# Recognition of sporulation protein YqfC by an antibody Fv

The target is sporulation protein YqfC from Thermoactinomycetaceae, and the sequence used here may represent one domain of it. The site lies mostly on β-strands and offers a mixture of hydrophobic, polar and charged side chains.

Target sequence: MRKIGDHLKKTASNWLDIPQDVATNVPRVMITGSHRVHVVNHLGVVRFRDTEIRIKTVKETLFITGKGLTIQAIHSEELWVEGEIAEVKFGE

Starting Fv: VH: QVQLVQSGAEVKKPGSSVKVSCKASGGSVINLPLHWVRQAPGQGLEYLGYIIMALEYANYNEKFKGRVTITADKSTSTAYMELSSLRSEDTAVYYCARLDFSSFFNDPDYWGQGTMVTVSS VL: DVVMTQSPLSLPVTLGQPASISCRSSQSVDPSSGLTTLYWFQQRPGQSPRRLIYKISNRDSGVPDRFSGSGSGTDFTLKISRVEAEDVGVYYCMQRHYMNLTFGQGTKLEIK

Structure prediction before any mutation:
Amino acid sequence: MRKIGDHLKKTASNWLDIPQDVATNVPRVMITGSHRVHVVNHLGVVRFRDTEIRIKTVKETLFITGKGLTIQAIHSEELWVEGEIAEVKFGE
Amino acid sequence: QVQLVQSGAEVKKPGSSVKVSCKASGGSVINLPLHWVRQAPGQGLEYLGYIIMALEYANYNEKFKGRVTITADKSTSTAYMELSSLRSEDTAVYYCARLDFSSFFNDPDYWGQGTMVTVSS
Amino acid sequence: DVVMTQSPLSLPVTLGQPASISCRSSQSVDPSSGLTTLYWFQQRPGQSPRRLIYKISNRDSGVPDRFSGSGSGTDFTLKISRVEAEDVGVYYCMQRHYMNLTFGQGTKLEIK
């Protein structure tokens, strides 16, 4: 079994504890402090710069802006951004 | 588990370039940063940069920007580090490594076996 | 630019005795965000490096409990409570600042 983070993404035992927005492919954005953004149900990264990351979702583009932005992991359903986060917004 | 296998040793002349490969197997290596580190004989470790193969996104230690290029072939899960305008001080063992530095995960590290690059006239 | 300074650079130790390696950073480490933190690596003779300690004081899986890391601010220490023959090698501290990674010069541990 891999690390705890991987386990949370795929287990059948987590279905009852997952918020309904995850179960319906609605994007879920979880921000920790001003330095980490976890995105679930993304449709891919469409722009990646150390000052801006744009992530496609079912209806809107998610914009993450800041400084020193990196993607620490990306999976078909989840990705993790770290850096100095200035703004997280949905847009066209 | 993750295995990182690097290309064989190379002998190069000053002014030329070298391209070292790092083939990954076992696990989702293309989805995590893959780092490049070098070590001159009798010297310490020096960081070169990383690539996220799934995004074909590379970032470099500023010291080497302009001379190092890190690329990937996702279909073979292979990363490449190319260093140009070689000098004798570039003689080193070059390592690829899957290192997890995230504040959220704590995966174990995996290192390639190293590739000796010798630059001599 | 971050500068990591280790001392000593050469550390001969008698088997079974403790060892201590110091690492000083030119730039303070504030681990609260996780964007800046400190690691320790071991490189045994003829081998690739291996991570020992992550985020200042946490041992990696499979690292013996005789290894411990500590410190804050600019000053950090790796301790080995009882040196064993397998501990021979070079030890590096490394500061991560975002994705800028800076290694110390290394400390060569050898048996007297």

Residues of the antibody's heavy and light chains are marked HC and LC, and all others belong to the target. Numbering runs sequentially along each chain and follows no antibody convention. Every structure, and every judgment of whether a mutation helps, harms or preserves binding, is computed rather than measured.

In the starting model, CDR-H1 lies along the target strand from Gln72 to Ile74, and CDR-H2 covers a hydrophobic patch around Phe48. CDR-H3 reaches Arg36, Trp80 and Glu82, while the light chain meets the surface around His35, Thr70, Glu82 and Glu84. Each mutant is made from, and compared with, the best design so far, called the template.

## HC leucine 32 to arginine

This CDR-H1 mutation is predicted to destabilize binding, and the template is retained. HC Leu32 rests against the methyl group of Ala73. Arginine is longer, more flexible and charged, but the mutant yields no reliable model of the complex, so the decline cannot be traced to a particular contact.

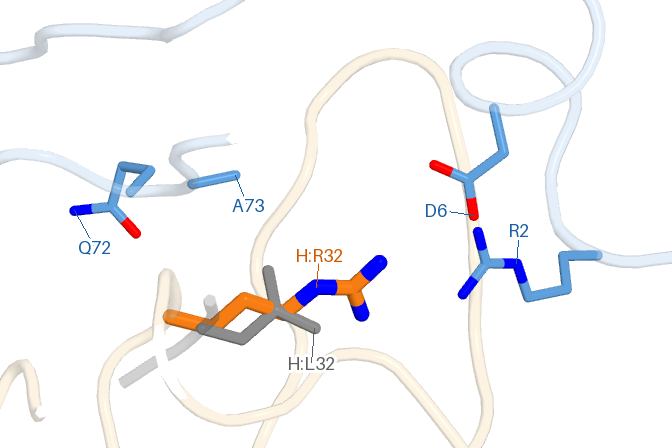
HC leucine 32 to arginine, overlaid on the template's pose, with the old side chain gray, the new one orange, and target residues Arg2, Asp6, Gln72 and Ala73 blue. Here and below, any dashes link polar atoms that lie close in one sampled model; the description keeps to bonds found in a majority of the models.

## HC phenylalanine 105 to tyrosine

With tyrosine at HC 105, predicted binding falls below that of the template. The phenylalanine, in CDR-H3, lies against Ala73 and Trp80. An added hydroxyl could be costly to bury among such nonpolar neighbours, although the mutant's placement is too uncertain to confirm this.

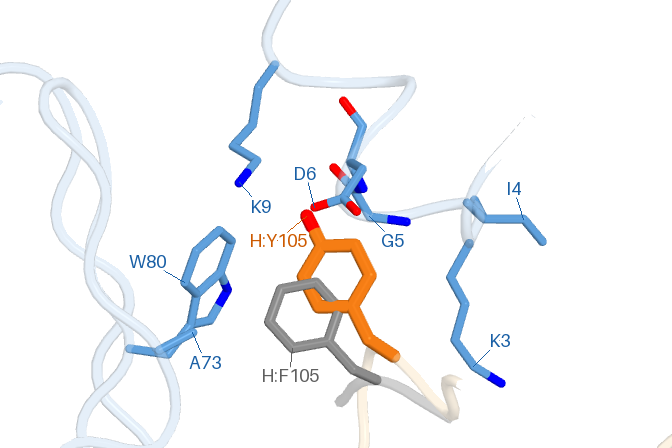
HC phenylalanine 105 to tyrosine, overlaid on the template's pose, with target residues including Ala73 and Trp80.

## HC phenylalanine 104 to tyrosine

The computed grip of the HC Tyr104 mutant is looser than the template's. HC Phe104 contacts Arg36 and Trp80, whose flat side chains are natural partners for an aromatic ring. No dependable pose emerges with tyrosine, so a preference for the less polar ring is only an inference. Phenylalanine stays.

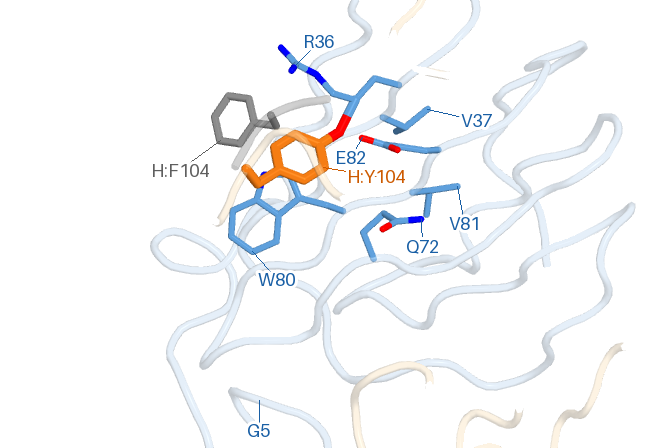
HC phenylalanine 104 to tyrosine, with target residues including Arg36, Trp80, Val81 and Glu82.

## LC methionine 99 to leucine

Modelled with the target, the LC Leu99 mutant appears to be a weaker binder and is set aside. The methionine, in CDR-L3, leans on Thr70. Leucine is similarly hydrophobic but branched, and may adapt less easily to the space available. The modelling does not settle on a pose that could test this idea.

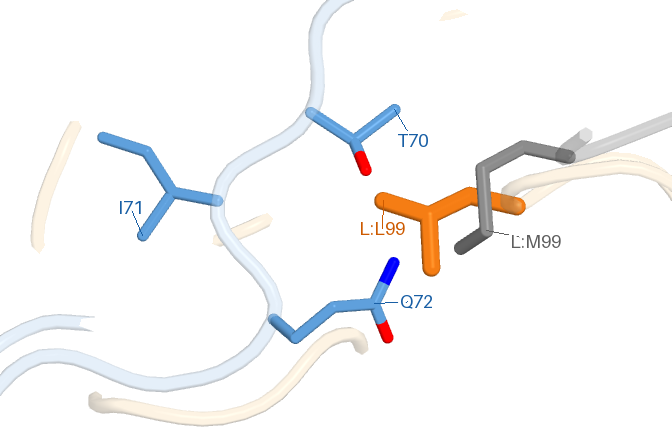
LC methionine 99 to leucine, overlaid on the template's pose, beside target residues Thr70, Ile71 and Gln72.

## LC methionine 99 to serine

Serine at the same position is predicted to stabilize binding, and this mutant becomes the template. The small polar side chain only grazes Thr70, giving up methionine's packing, while HC Phe104 gains a contact with Val81. Removing bulk here may let CDR-H3 settle more closely, a reading that also fits the result with leucine.

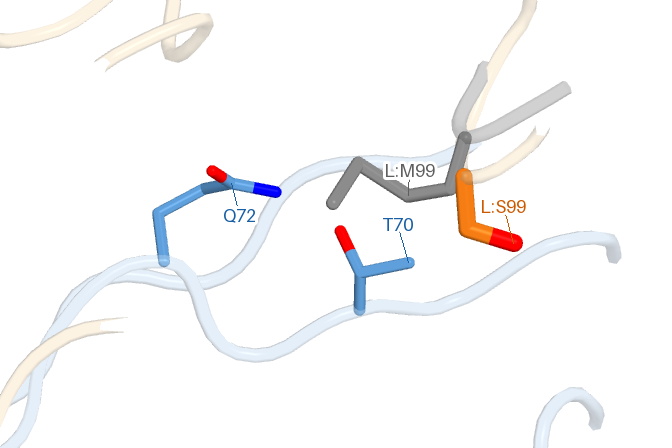
LC methionine 99 to serine, beside target residues Thr70 and Gln72.

## HC phenylalanine 101 to isoleucine

Isoleucine at HC 101 sends predicted binding far above the template's, and it is carried forward with LC Ser99. Old and new side chains alike merely brush Gln72. Elsewhere, HC Leu55 loses contact with Ile71, and HC Phe104 with Gln72. The contacts do not explain so large a gain, which might instead arise from the way this residue shapes CDR-H3.

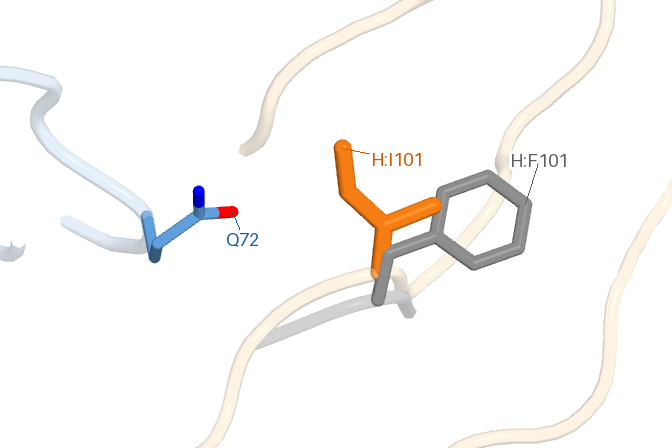
HC phenylalanine 101 to isoleucine, near target residue Gln72.

## HC proline 33 to phenylalanine

The HC Phe33 mutant is predicted to hold the target far more loosely, so proline stays. Proline touches Gln72, whereas the aromatic ring spreads from Ile71 to Ile74. Meanwhile, the main-chain hydrogen bond between HC Asn31 and Ile74 disappears, as does the packing of HC Leu32 against Ala73 and HC Ile52 against Ile71. The ring seems to act as a wedge, gaining contacts at its neighbours' expense.

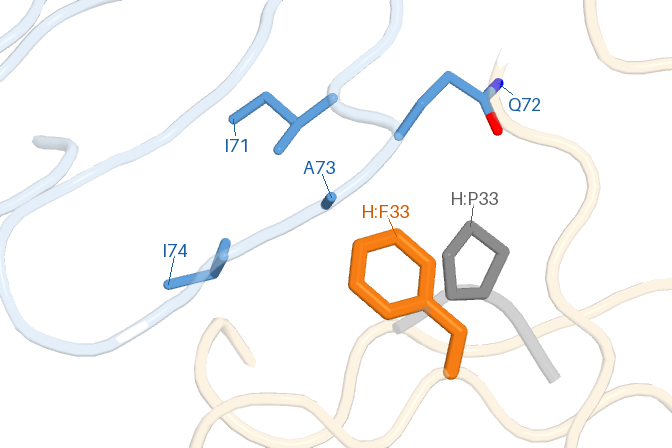
HC proline 33 to phenylalanine, with target residues Ile71, Gln72, Ala73 and Ile74.

## LC arginine 96 to lysine

In the modelled complex, the LC Lys96 mutant seems a weaker binder, and arginine is kept. Either side chain forms a salt bridge from CDR-L3 to Glu82, but with lysine the pose shifts and HC Phe104 loses its contact with that glutamate. Since the charge pair survives, the cost may lie in how this template adjusts to the shorter side chain.

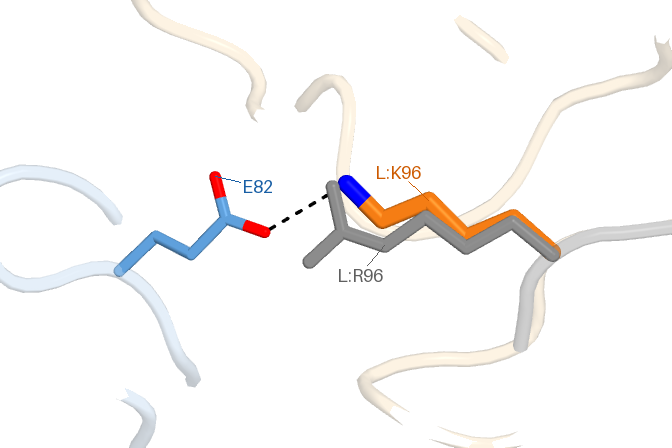
LC arginine 96 to lysine at target residue Glu82, with the template overlaid on the mutant's pose.

## LC leucine 35 to aspartate

Aspartate at this CDR-L1 position is computed to be strongly destabilizing for binding and is not retained. LC Leu35 covers target residues His35, Glu82 and Gly83. The mutant adopts a different pose, in which the aspartate scarcely reaches Arg36 and Trp80. Losing a nonpolar cover and placing a negative charge beside Glu82 probably both disfavor the original arrangement.

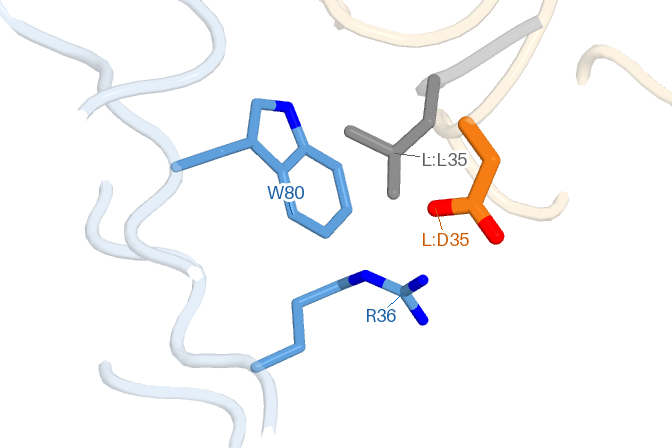
LC leucine 35 to aspartate near target residues Arg36 and Trp80, with the template overlaid on the mutant's pose.

## HC leucine 55 to valine

With valine at HC 55, predicted binding drops steeply. Leucine extends from CDR-H2 to Val45, Phe48 and Ile74, while valine, a carbon shorter, keeps only Val45. The pose shifts, and a new contact between HC Tyr57 and Arg49 fails to compensate. This patch appears to require reach as well as hydrophobicity, and leucine remains.

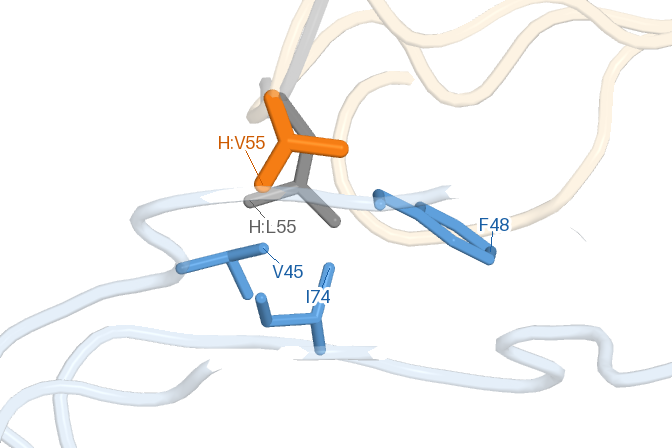
HC leucine 55 to valine near target residues Val45, Phe48 and Ile74, with the template overlaid on the mutant's pose.

## HC leucine 32 to asparagine

The HC Asn32 mutant's expected grip is looser, leaving the template unchanged. Asparagine exchanges leucine's packing against Ala73 for a hydrogen bond to the backbone of Gln72. Polar groups must shed water to pair with each other, so the new bond may return too little to repay the lost packing.

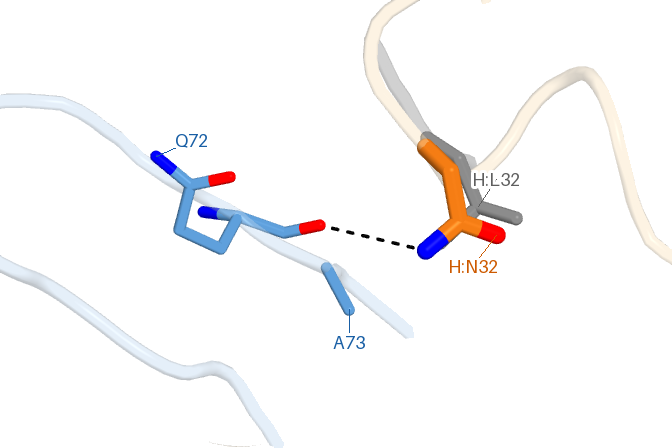
HC leucine 32 to asparagine, beside target residues Gln72 and Ala73.

## HC leucine 32 to arginine on the current template

Modelled alongside LC Ser99 and HC Ile101, arginine at HC 32 appears to make a stronger binder, and it joins the template. It preserves the Ala73 contact, plausibly through its aliphatic stem, while HC Leu55 regains Ile71 and HC Phe104 regains Gln72. The same mutation fares worse in the starting design, so its value evidently depends on the surrounding sequence. Which of the intervening mutations makes the difference is unresolved.

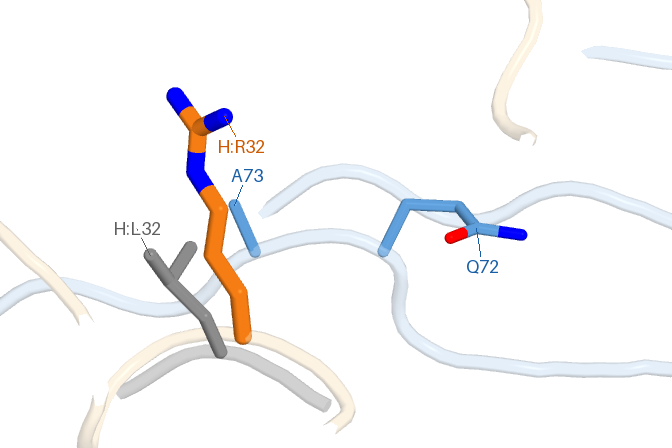
HC leucine 32 to arginine, beside target residues Gln72 and Ala73.

## LC serine 33 to leucine

Leucine at LC 33, in CDR-L1, leaves predicted binding about level, and the template keeps serine. The serine sits against target His35, whereas the leucine engages it through a backbone hydrogen bond. Such a bond needs no particular side chain, and the extra hydrophobic bulk seems to add little.

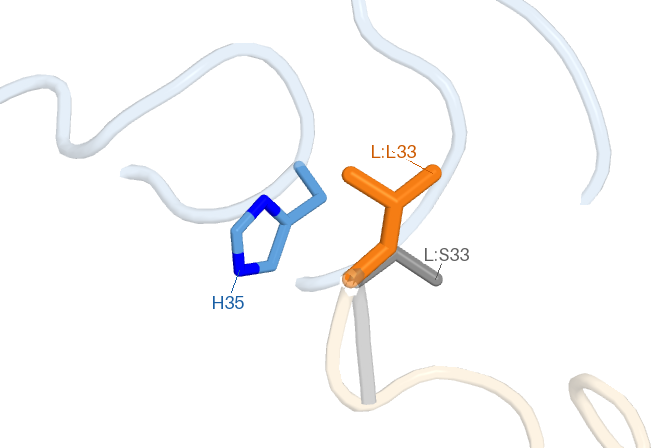
LC serine 33 to leucine, beside target residue His35.

## HC serine 102 to arginine

The computed hold of the HC Arg102 mutant is far looser, so serine stays. Both residues contact Gln72, but with arginine present, nearby HC Phe104 loses Gln72, Trp80 and Val81. A small residue at this point in CDR-H3 probably leaves the aromatic ring room to seat itself.

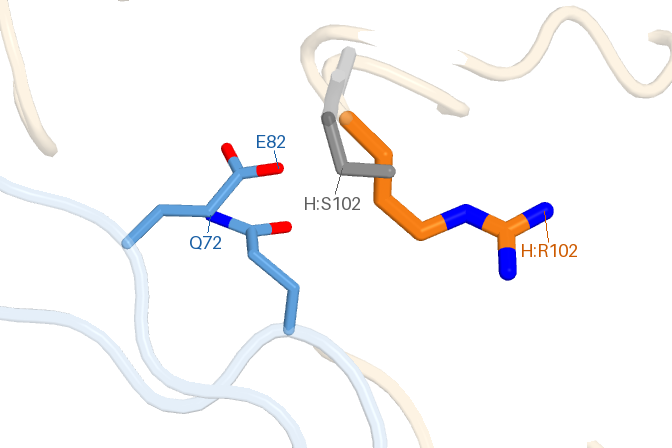
HC serine 102 to arginine, with target residues Gln72 and Glu82.

## LC arginine 96 to leucine

As modelled, the LC Leu96 mutant looks a much weaker binder and is set aside. The salt bridge to Glu82 vanishes, and leucine finds no lasting partner on the target. HC Leu55 also loses Ile71, although HC Arg32 gains a hydrogen bond to the Gln72 backbone. The likeliest cost is an interfacial carboxylate deprived of its countercharge.

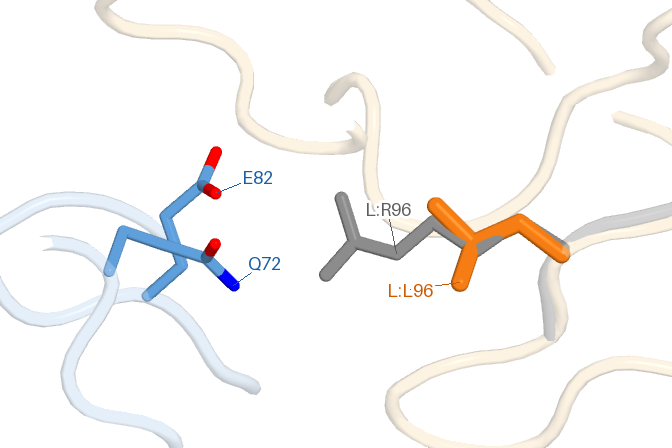
LC arginine 96 to leucine, with target residues Gln72 and Glu82.

## LC arginine 96 to lysine on the current template

With HC Arg32 in place, lysine at LC 96 is predicted to be roughly neutral for binding, and the template is unchanged. Lysine again maintains the salt bridge to Glu82. Taken together, the mutants at this position suggest that positive charge is the main requirement, with arginine the more dependable choice across templates.

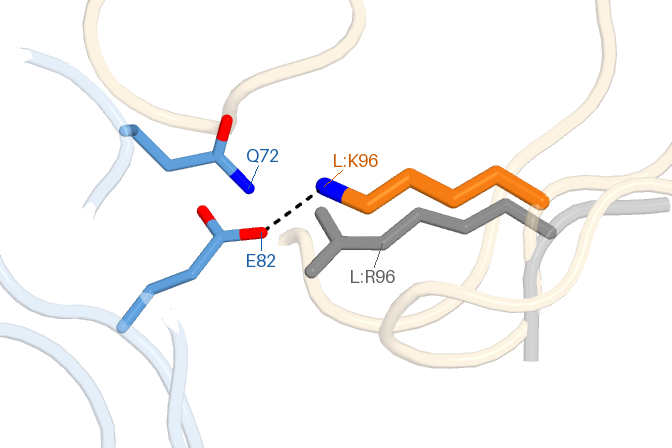
LC arginine 96 to lysine, with target residues Gln72 and Glu82.

## HC proline 33 to arginine

Arginine at HC 33 lowers predicted binding and is not carried forward. It keeps proline's contact with Gln72 and adds a hydrogen bond to it, but HC Ile52 parts from Phe48. As with phenylalanine, a larger residue gains locally while packing suffers elsewhere. Proline's compact, rigid ring may help keep its neighbours in position.

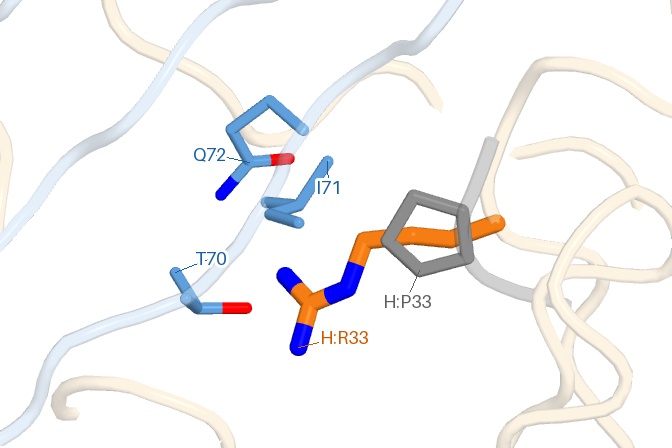
HC proline 33 to arginine, with target residues Thr70, Ile71 and Gln72.

## HC asparagine 31 to isoleucine

The HC Ile31 mutant's predicted grip is looser than the template's, and asparagine stays. The main-chain pairing with Ile74 survives, as does the packing against Ile74 and His75. Isoleucine, however, cannot reproduce the hydrogen bond from asparagine's side chain to the Ile74 backbone. That loss probably outweighs a new bond between HC Arg32 and the Gln72 backbone.

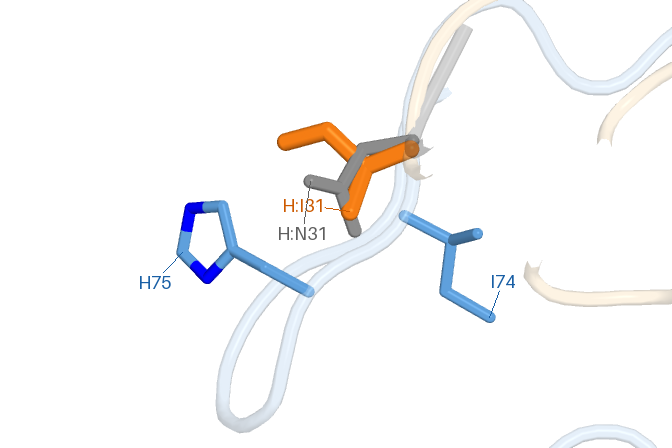
HC asparagine 31 to isoleucine, beside target residues Ile74 and His75.

## The highest-ranked design

The best design of the series combines LC methionine 99 to serine, HC phenylalanine 101 to isoleucine and HC leucine 32 to arginine. Its predicted binding is far better than that of the starting Fv, and its interface is modelled with confidence.

Final Fv: VH: QVQLVQSGAEVKKPGSSVKVSCKASGGSVINRPLHWVRQAPGQGLEYLGYIIMALEYANYNEKFKGRVTITADKSTSTAYMELSSLRSEDTAVYYCARLDISSFFNDPDYWGQGTMVTVSS VL: DVVMTQSPLSLPVTLGQPASISCRSSQSVDPSSGLTTLYWFQQRPGQSPRRLIYKISNRDSGVPDRFSGSGSGTDFTLKISRVEAEDVGVYYCMQRHYSNLTFGQGTKLEIK

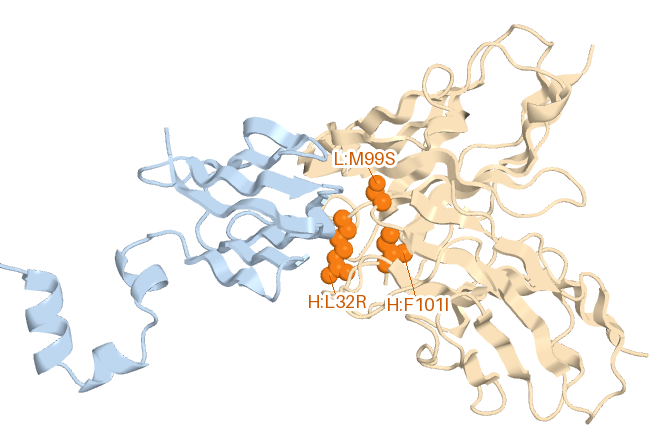
The whole final complex, with the target pale blue, the binder pale orange and the side chains that differ from the start as orange spheres.

## What YqfC asks of a binder

Along the strand from Gln72 to Ile74, the predictions favor a closely fitted CDR-H1. This means asparagine at HC 31 to bond with the target backbone, compact proline at HC 33, and a side chain at HC 32 that packs against Ala73. Arginine serves best there once LC Ser99 and HC Ile101 are present.

The hydrophobic surfaces favor the reach of leucine at HC 55, over Val45, Phe48, Ile71 and Ile74, and phenylalanines at HC 104 and HC 105 beside Trp80. Glu82 is best met by a positive charge at LC 96 and a nonpolar cover at LC 35. Hydrogen bonds from HC Ser103 to Glu82, HC Tyr50 to Thr70 and LC Tyr98 to Glu84 also feature in the final model, though no mutant tests them.

Positions with little direct contact matter too: the predictions prefer serine at LC 99 and, strongly, isoleucine over phenylalanine at HC 101. LC 33 accepts either serine or leucine. The heaviest predicted penalties come from an aromatic ring at HC 33, arginine in place of the small serine at HC 102, a shortened side chain at HC 55, an acid at LC 35 and loss of the charge at LC 96.